Student: What is the starting design, and how does it sit?

Tutor: It is a 94-residue minibinder against an Ornithinimicrobium N-acetyltransferase.

Target: MSEPQIVHHPDHKRWEAMVGEGQDARSVGFLSYEMRGDVMDMQHTVVDPAMRGHGLGGRLVEAGLQHARAEGLRVRPTCPFIPPYMAQHPEHLDLLEGAPKVGESDG

Starting binder: SSQELRNFVREFFGDDKEVMKVLREIPAGGQKEAIKVLVDFFRKAKADGGKNAEKDFMDLLSKLNKIPMSYSAAETLNAINWPIYEKFVLAARQ

Predicted structure:
């Protein structure tokens, strides 16, 4: 199987894209973050250019955004790759730090 | 300087044509700032034998994030950042 897998390493505050299995597994990209209270500050996304055309940057960002939603976190898009991704995937815009909450308590 | 960056790239990556091609494609609008940040990284990595390479690489990425540039210029720099990460961070994890 040559399809990359996205693995979360919370102890190292990153998602990592891996190809291969066992002793042949190797990293082909990562997204790193810092936690600042309930804000996940998504800082860096770096992908092996040989993986161009596989959408790994977007897959890494999506993994981080899905985690933030599942855990009730807000997102700070420090990595400049993230705002263009979220513009193309507007269902995540309510995760932005400072975004208005979509809530029925407001009326 | 541009020549200093090319010398470091040749020293650390040899005659890797893809890395050298990307260096020549760095856009003029952010070129001097990006070159300085990269040169500073390589100079420090050479001086300390890569002792602090992972921290220094993350600092490099943070400094590059602050340079005003187009999205396509940022993508070009990302293509250089992976070989640096692979050589100075991944390969050094032993």
């Amino acid at each position: 199987m040559s399809e990359p897998q996205i693995v979360h390493h919370p102890d190292h505050k990153r998602w990592e894209a891996m190809v291969g299995e066992g002793q042949d597994a190797r990293s082909v990209g990562f997204l790193s973050y810092e936690m600042r209270g309930d804000v996940m500050d998504m800082q860096h996304t770096v992908v092996d250019p040989a993986m161009r055309g596989h959408g790994l940057g977007g897959r890494l960002v999506e993994a981080g955004l899905q985690h933030a939603r599942a855990e009730g976190l807000r997102v700070r898009p420090t990595c400049p790759f993230i705002p263009p991704y979220m513009a193309q995937h507007p269902e995540h815009l309510d995760l932005l730090e400072g975004a208005p909450k979509v809530g029925e308590s407001d009326g | 300087s541009s020549q200093e960056l090319r010398n470091f790239v040749r020293e650390f990556f040899g005659d890797d044509k893809e890395v050298m091609k990307v260096l020549r494609e760095i856009p003029a609008g952010g070129q001097k700032e990006a070159i300085k940040v990269l040169v500073d990284f390589f100079r420090k990595a050479k001086a300390d034998g890569g002792k602090n390479a992972e921290k220094d690489f993350m600092d490099l990425l943070s400094k590059l994030n602050k340079i005003p540039m187009s999205y396509s210029a940022a993508e070009t720099l990302n293509a250089i950042n992976w070989p640096i990460y692979e050589k100075f961070v991944l390969a050094a994890r032993q």

Binder helices 4 and 5 lie across the target's strands around Phe30, His44 and Val46, reaching the loop at Asp48 and Pro49. All structures and outcomes here are computed, not measured.

Student: The first candidate changes binder Leu61 to His, Ser62 to Tyr and Tyr85 to Asp. Leu61 touches target Phe30, His44 and Val46, Ser62 hydrogen-bonds to His44, and Tyr85 contacts Arg14 and Phe30.

Tutor: It underperforms badly in silico, with no reliable pose. Polar replacements probably suit the hydrophobic patch around Phe30 poorly.

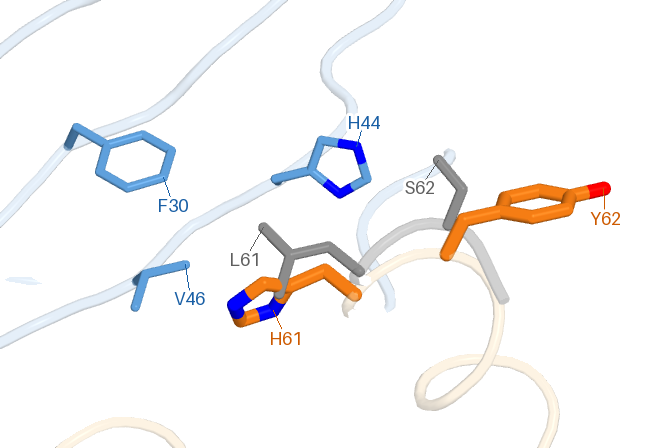
Leu61 to His and Ser62 to Tyr, overlaid on the earlier pose near target Phe30 and His44, with old side chains gray, new ones orange and target residues blue. Dashes in these pictures mark polar contacts in a single prediction; a bond that most other predictions lack is treated as absent in the text.

Student: What about Phe57 to Tyr, Asn65 to Gln and Trp82 to Phe? Respectively, they touch target Phe30, Gln43 and His44, and the stretches 27–30 and 46–49.

Tutor: The calculation favors this, making it the working design. Tyr57 retains Phe30, while the longer Gln65 keeps both hydrogen bonds and reaches target Pro80, perhaps offsetting Phe82's smaller footprint.

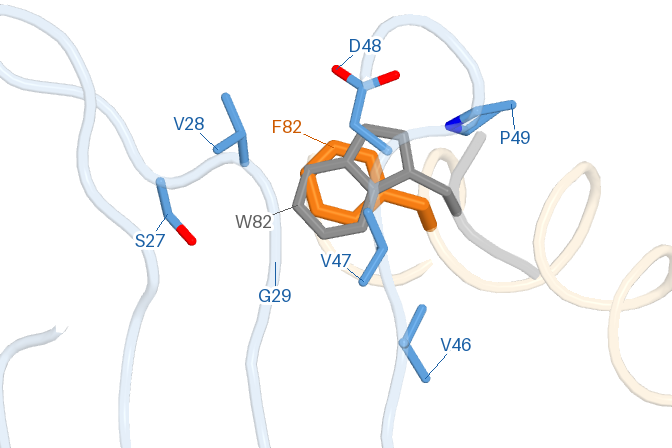
Trp82 to Phe beside target Val28, Val46 and Asp48.

Student: Next come Met58 to Phe, Phe82 to Trp and Pro83 to Tyr. Met58 touches target Phe30, Ser32 and His44; Phe82 touches Val28 and residues 46–48; Pro83 has no steady partner.

Tutor: The calculation is essentially indifferent, so the working design stays. Phe58 reaches target Arg14, Trp82 bonds to Asp48 and Tyr83 meets Pro49, yet these additions bring no gain.

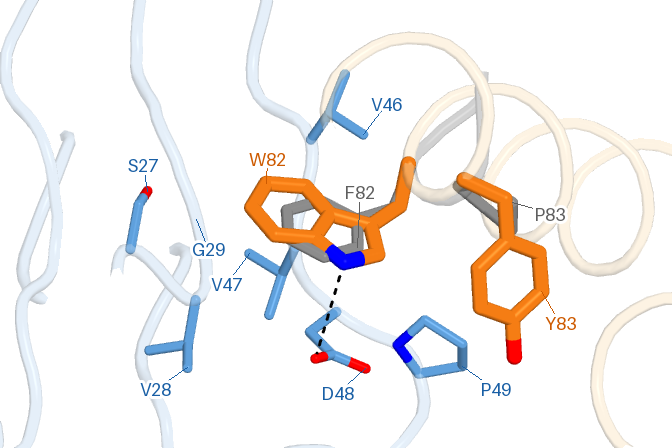
Phe82 to Trp and Pro83 to Tyr near target Asp48 and Pro49.

Student: Suppose Phe82 to Trp and Pro83 to Tyr come instead with Pro27 to Ile, also outside the interface?

Tutor: That outperforms in silico and becomes the working design. Trp82 and Tyr83 again engage the target loop, while Ile27 makes no steady contact. The contacts don't explain the different outcome.

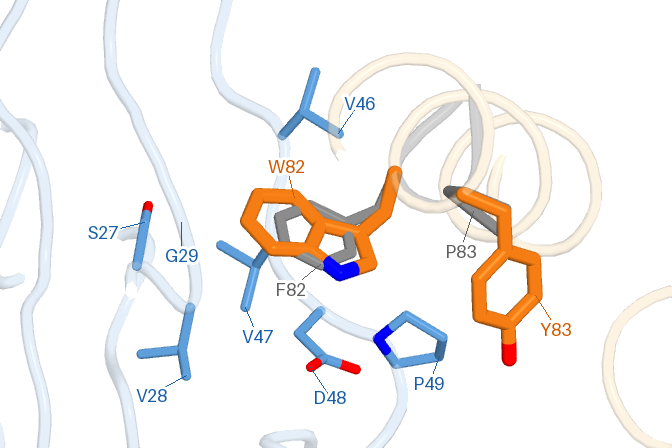
Phe82 to Trp and Pro83 to Tyr beside target Val46, Asp48 and Pro49.

Student: And Gln65 to Lys, Tyr83 to Val and Tyr85 to Phe? Gln65 contacts target Gln43, His44 and Pro80, Tyr83 touches Pro49, and Tyr85 bonds to Arg14 and Glu16.

Tutor: These are strongly disfavored by the calculation. Lys65 keeps only Gln43, Val83 misses Pro49, and Phe85 packs but has no hydroxyl for bonding. Each loss may contribute.

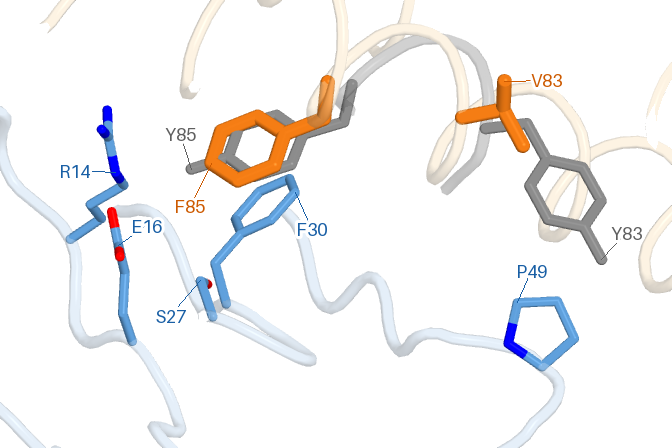
Tyr85 to Phe and Tyr83 to Val near target Arg14, Glu16 and Pro49.

Student: How about Met58 to Phe, Ser62 to Asp and Ala92 to Pro? Met58 now touches only target Ser32, Ser62 bonds to His44, and Ala92 has no partner.

Tutor: The set is computed to be favorable and is carried forward. Phe58 spans target Arg14, Phe30 and Ser32, Asp62 keeps the His44 bond, and Pro92 stays clear. Broader packing or a charged acceptor may help, though neither is isolated.

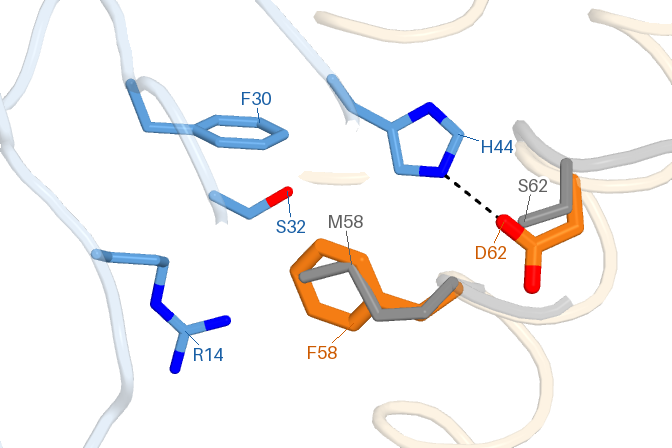
Met58 to Phe and Ser62 to Asp near target Arg14, Phe30 and His44.

Student: Then Leu61 to Thr, Asn78 to Trp and Trp82 to Leu? Leu61 touches target Phe30 and His44, Asn78 bonds to the Thr45 and Val47 backbone, and Trp82 covers residues 27–29 and 46–49.

Tutor: The candidate heavily underperforms in silico, and its placement is uncertain. Shrinking two hydrophobic anchors while replacing a backbone-binding amide probably removes too much.

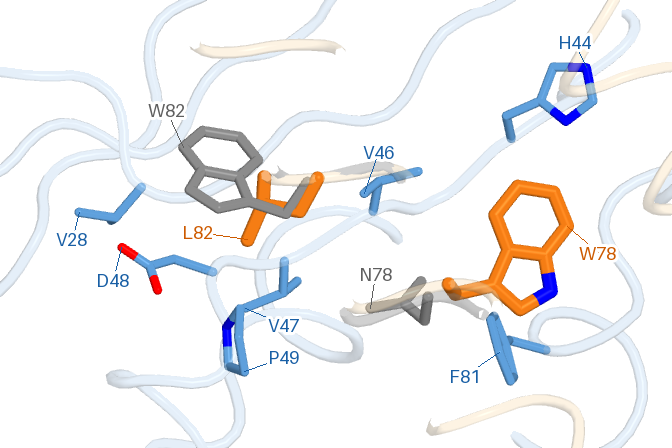
Trp82 to Leu and Asn78 to Trp, overlaid on the earlier pose near target Val46 and Val47.

Student: What of Tyr83 to Met, Tyr85 to Phe and Leu90 to Val? They currently contact target Pro49, Glu16 and Phe30, and Ser27, respectively.

Tutor: They are computed to be very unfavorable. Met83 and Val90 lose contact, and Phe85 packs against target Arg14 and Phe30 without bonding to Glu16. The hydroxyl may matter.

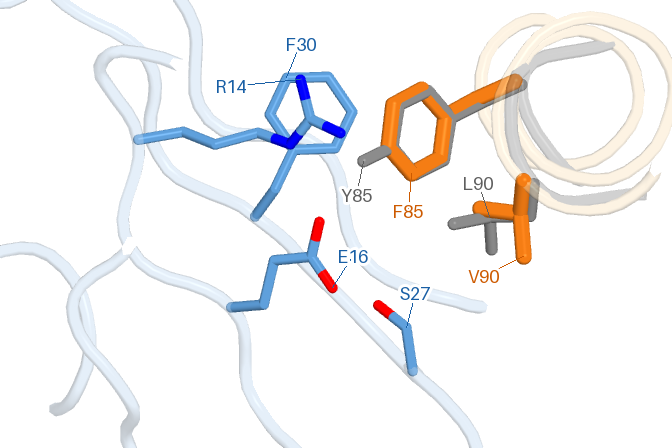
Tyr85 to Phe and Leu90 to Val near target Glu16, Ser27 and Phe30.

Student: Consider Glu75 to Asn, Ala79 to Asn and Tyr83 to Lys. Glu75's backbone bonds to target Arg52, and the others touch Pro49.

Tutor: The calculation disfavors them sharply. Asn75 meets target Phe81 and Asn79 bonds to Arg52, but Lys83 leaves Pro49. Binder Glu86 also nears target Asp48, suggesting repulsion.

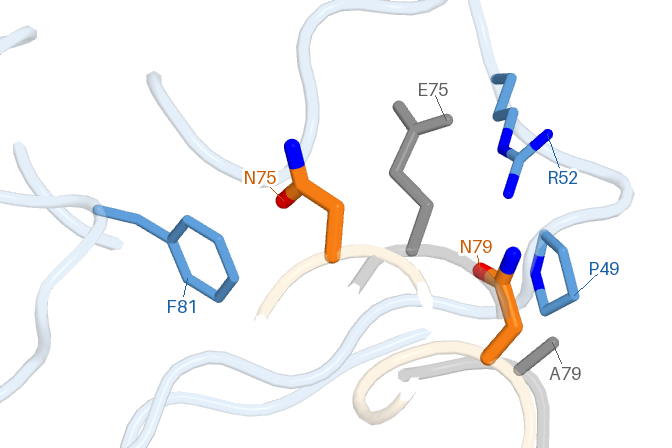
Ala79 to Asn and Glu75 to Asn near target Pro49, Arg52 and Phe81.

Student: And Gln65 to Tyr, Ala79 to Met and Asn81 to Phe? Gln65 bonds to target Gln43 and His44, Ala79 touches Pro49, and Asn81 grazes Val46.

Tutor: This underperforms by a wide margin in silico. All three pack against those partners, but position 65 loses both hydrogen bonds, which bulk apparently cannot replace.

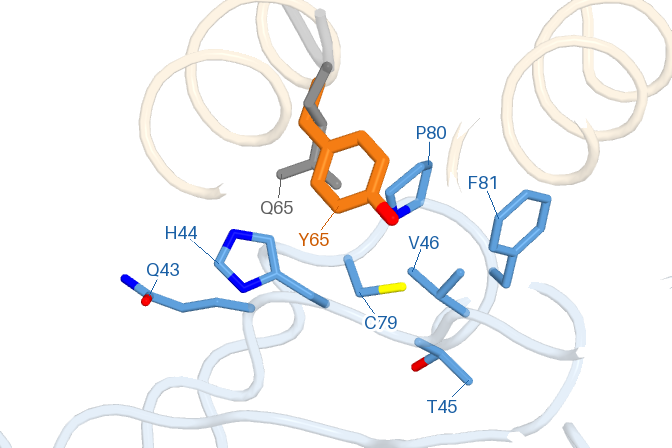
Gln65 to Tyr near target Gln43, His44 and Pro80.

Student: What happens with Glu54 to Val, Phe58 to Trp and Leu61 to Phe? Glu54 forms a salt bridge with target Arg14, and the others flank Phe30.

Tutor: They are computed to be highly unfavorable, and no dependable pose emerges. The charge pairing is removed, and larger rings may crowd Phe30.

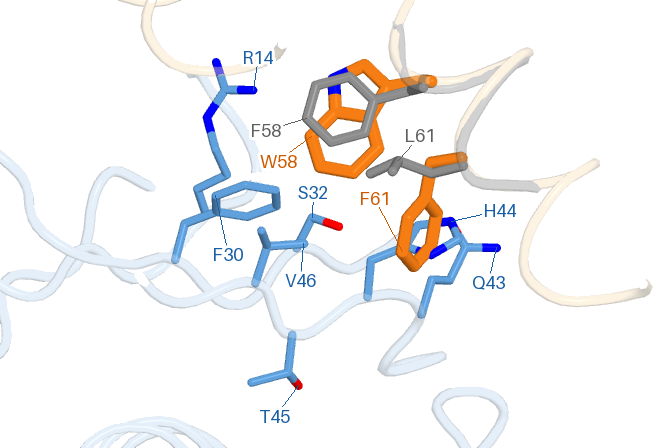
Phe58 to Trp and Leu61 to Phe, overlaid on the earlier pose near target Phe30 and His44.

Student: Next are Gln65 to Ser, Asn78 to Asp and Trp82 to Phe, whose hydrogen bonds go to target residues 43 and 44, 45 and 47, and 48, respectively.

Tutor: The calculation strongly disfavors this candidate, and the pose moves. Ser65 loses contact, Asp78 merely brushes target Val46, and Phe82 covers less. Since Phe82 was tolerated earlier, the other two substitutions look more suspect.

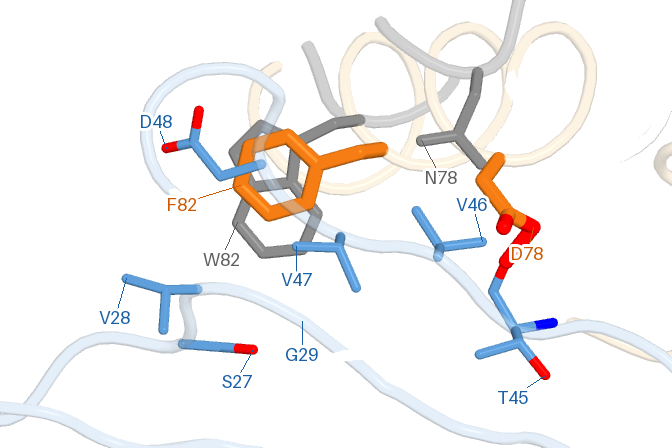
Trp82 to Phe and Asn78 to Asp near target Thr45, Val47 and Asp48.

Student: And Asp40 to Glu, Phe58 to Met and Tyr83 to Met? Asp40 has no partner, Phe58 spans target Arg14, Phe30 and Ser32, and Tyr83 touches Pro49.

Tutor: It underperforms in silico, though less severely. Glu40 stays clear, Met58 keeps only Ser32, and Met83 misses Pro49. Flat rings probably cover these surfaces better.

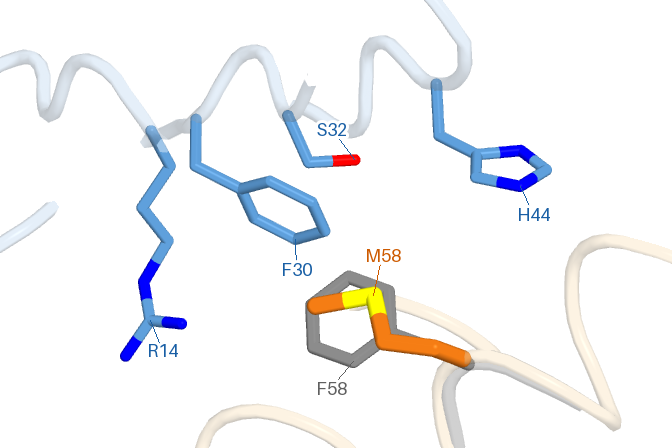
Phe58 to Met near target Arg14, Phe30 and Ser32.

Student: What about Glu54 to Ala, Gln65 to Asn and Asn78 to Ile? Their partners include target Arg14, His44 and the Thr45 and Val47 backbone, respectively.

Tutor: The result is computed to be very unfavorable, without a trustworthy pose. Asn65 bonded well in the starting model, so losing the polar groups at 54 and 78 seems the likelier cause.

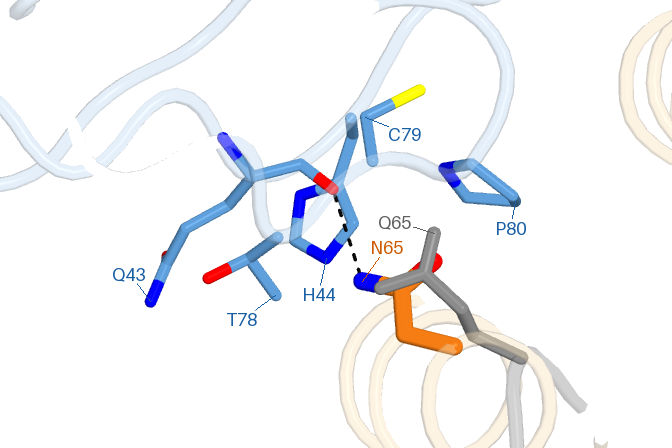
Gln65 to Asn near target Gln43, His44 and Pro80.

Student: Take Glu54 to Pro, Tyr85 to Asn and Leu90 to Lys. Glu54 pairs with target Arg14, Tyr85 contacts Glu16 and Phe30, and Leu90 touches Ser27.

Tutor: These are heavily disfavored by the calculation. Pro54 and Lys90 lose contact, and Asn85 only skims Phe30. Proline may also disturb helix 4.

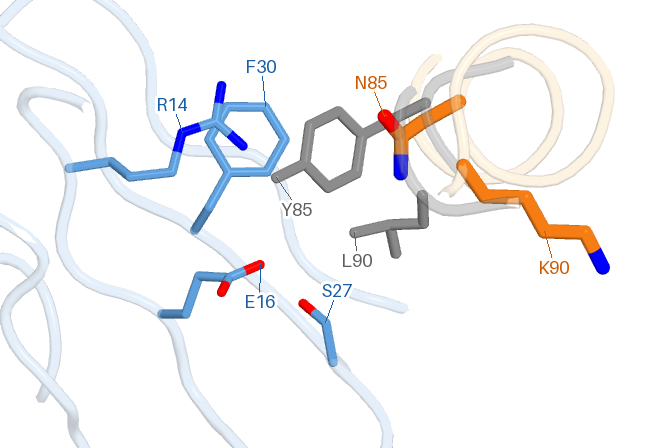
Tyr85 to Asn and Leu90 to Lys near target Glu16, Ser27 and Phe30.

Student: Then Leu61 to Ile, Asp62 to Leu and Asn78 to His? The first two contact target His44, and Asn78 bonds to the neighboring backbone.

Tutor: They greatly underperform in silico, leaving the pose unresolved. Leucine's side chain cannot hydrogen-bond to His44, and histidine may not match the amide's geometry.

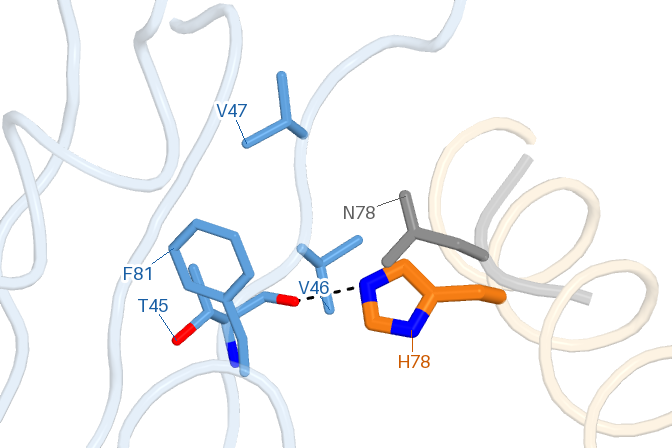
Asn78 to His near target Thr45, Val46 and Val47.

Student: How do Glu54 to Ser, Leu61 to Glu and Asn78 to Asp fare? Their partners include target Arg14, Phe30 and the Thr45 and Val47 backbone, respectively.

Tutor: The calculation disfavors them strongly and finds no convincing pose. Glu61 would put charge against an aromatic surface, and aspartate lacks asparagine's hydrogen-bond donor.

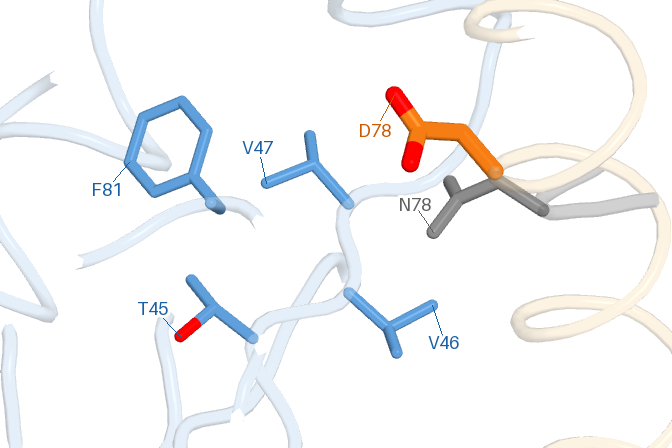
Asn78 to Asp near target Thr45, Val46 and Val47.

Student: And Glu54 to Trp, Tyr57 to Leu and Asn81 to Ile? These meet target Arg14, Phe30 and, faintly, Val46.

Tutor: They are computed to be markedly unfavorable. Trp54 packs against Arg14 and Phe30, Leu57 against Phe30, and Ile81 against Val46. That probably cannot repay losing the salt bridge and binder Gln65's bond to target His44.

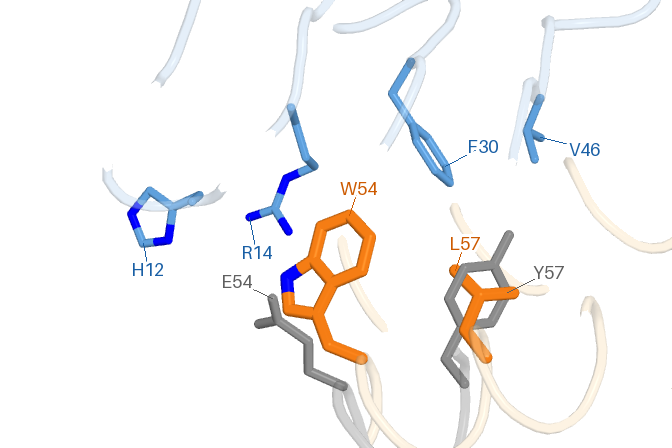
Glu54 to Trp and Tyr57 to Leu near target Arg14 and Phe30.

Student: What of Trp82 to Ile, Tyr83 to Phe and Tyr85 to Ile? Trp82 bonds to target Asp48, Tyr83 touches Pro49, and Tyr85 contacts Glu16 and Phe30.

Tutor: This underperforms severely in silico, with no credible placement. The isoleucines likely sacrifice both aromatic coverage and hydrogen bonding.

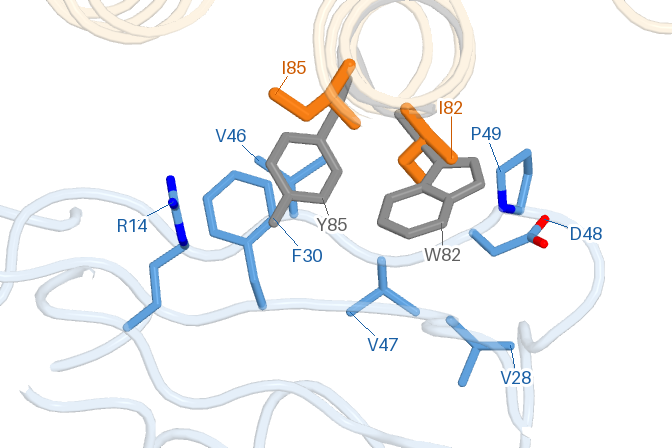
Trp82 to Ile and Tyr85 to Ile, overlaid on the earlier pose near target Phe30 and Asp48.

Student: Which design is best overall?

Tutor: The sixth candidate, which far outperforms the start in silico and has a confidently predicted interface. It carries Ile27, Tyr57, Phe58, Asp62, Gln65, Tyr83 and Pro92.

Final binder: SSQELRNFVREFFGDDKEVMKVLREIIAGGQKEAIKVLVDFFRKAKADGGKNAEKDYFDLLDKLQKIPMSYSAAETLNAINWYIYEKFVLAPRQ

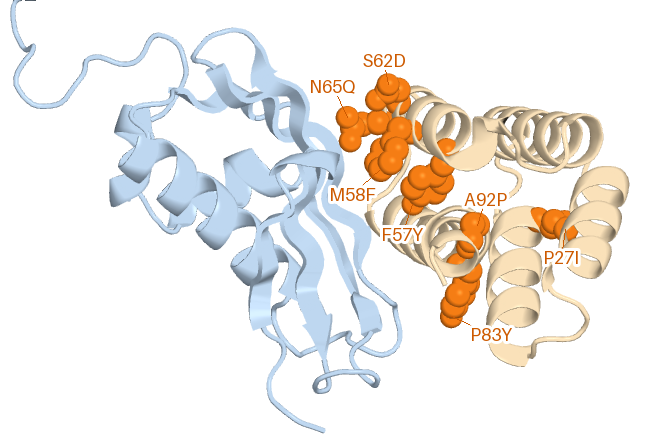
The final complex, with the target pale blue, the binder pale orange and side chains that differ from the start as orange spheres.

Student: So what does this target want?

Tutor: The predictions favor hydrophobic packing edged with hydrogen bonds. Around target Phe30, that means binder aromatics at 57 and 58, leucine at 61, and Tyr85, whose hydroxyl reaches target Glu16. Toward the target's Asp48–Pro49 loop, they favor an aromatic at 82, probably tryptophan, with tyrosine at 83.

The favored polar pairings are binder Glu54 with target Arg14, an acceptor at 62 with His44, Gln65 with Gln43 and His44, and Asn78 with the Thr45 and Val47 backbone.

They argue against polar residues at 61, nonaromatic ones at 82 or 85, and trading hydrogen bonds or the salt bridge for bulk. Because substitutions came in threes, each individual preference remains an inference.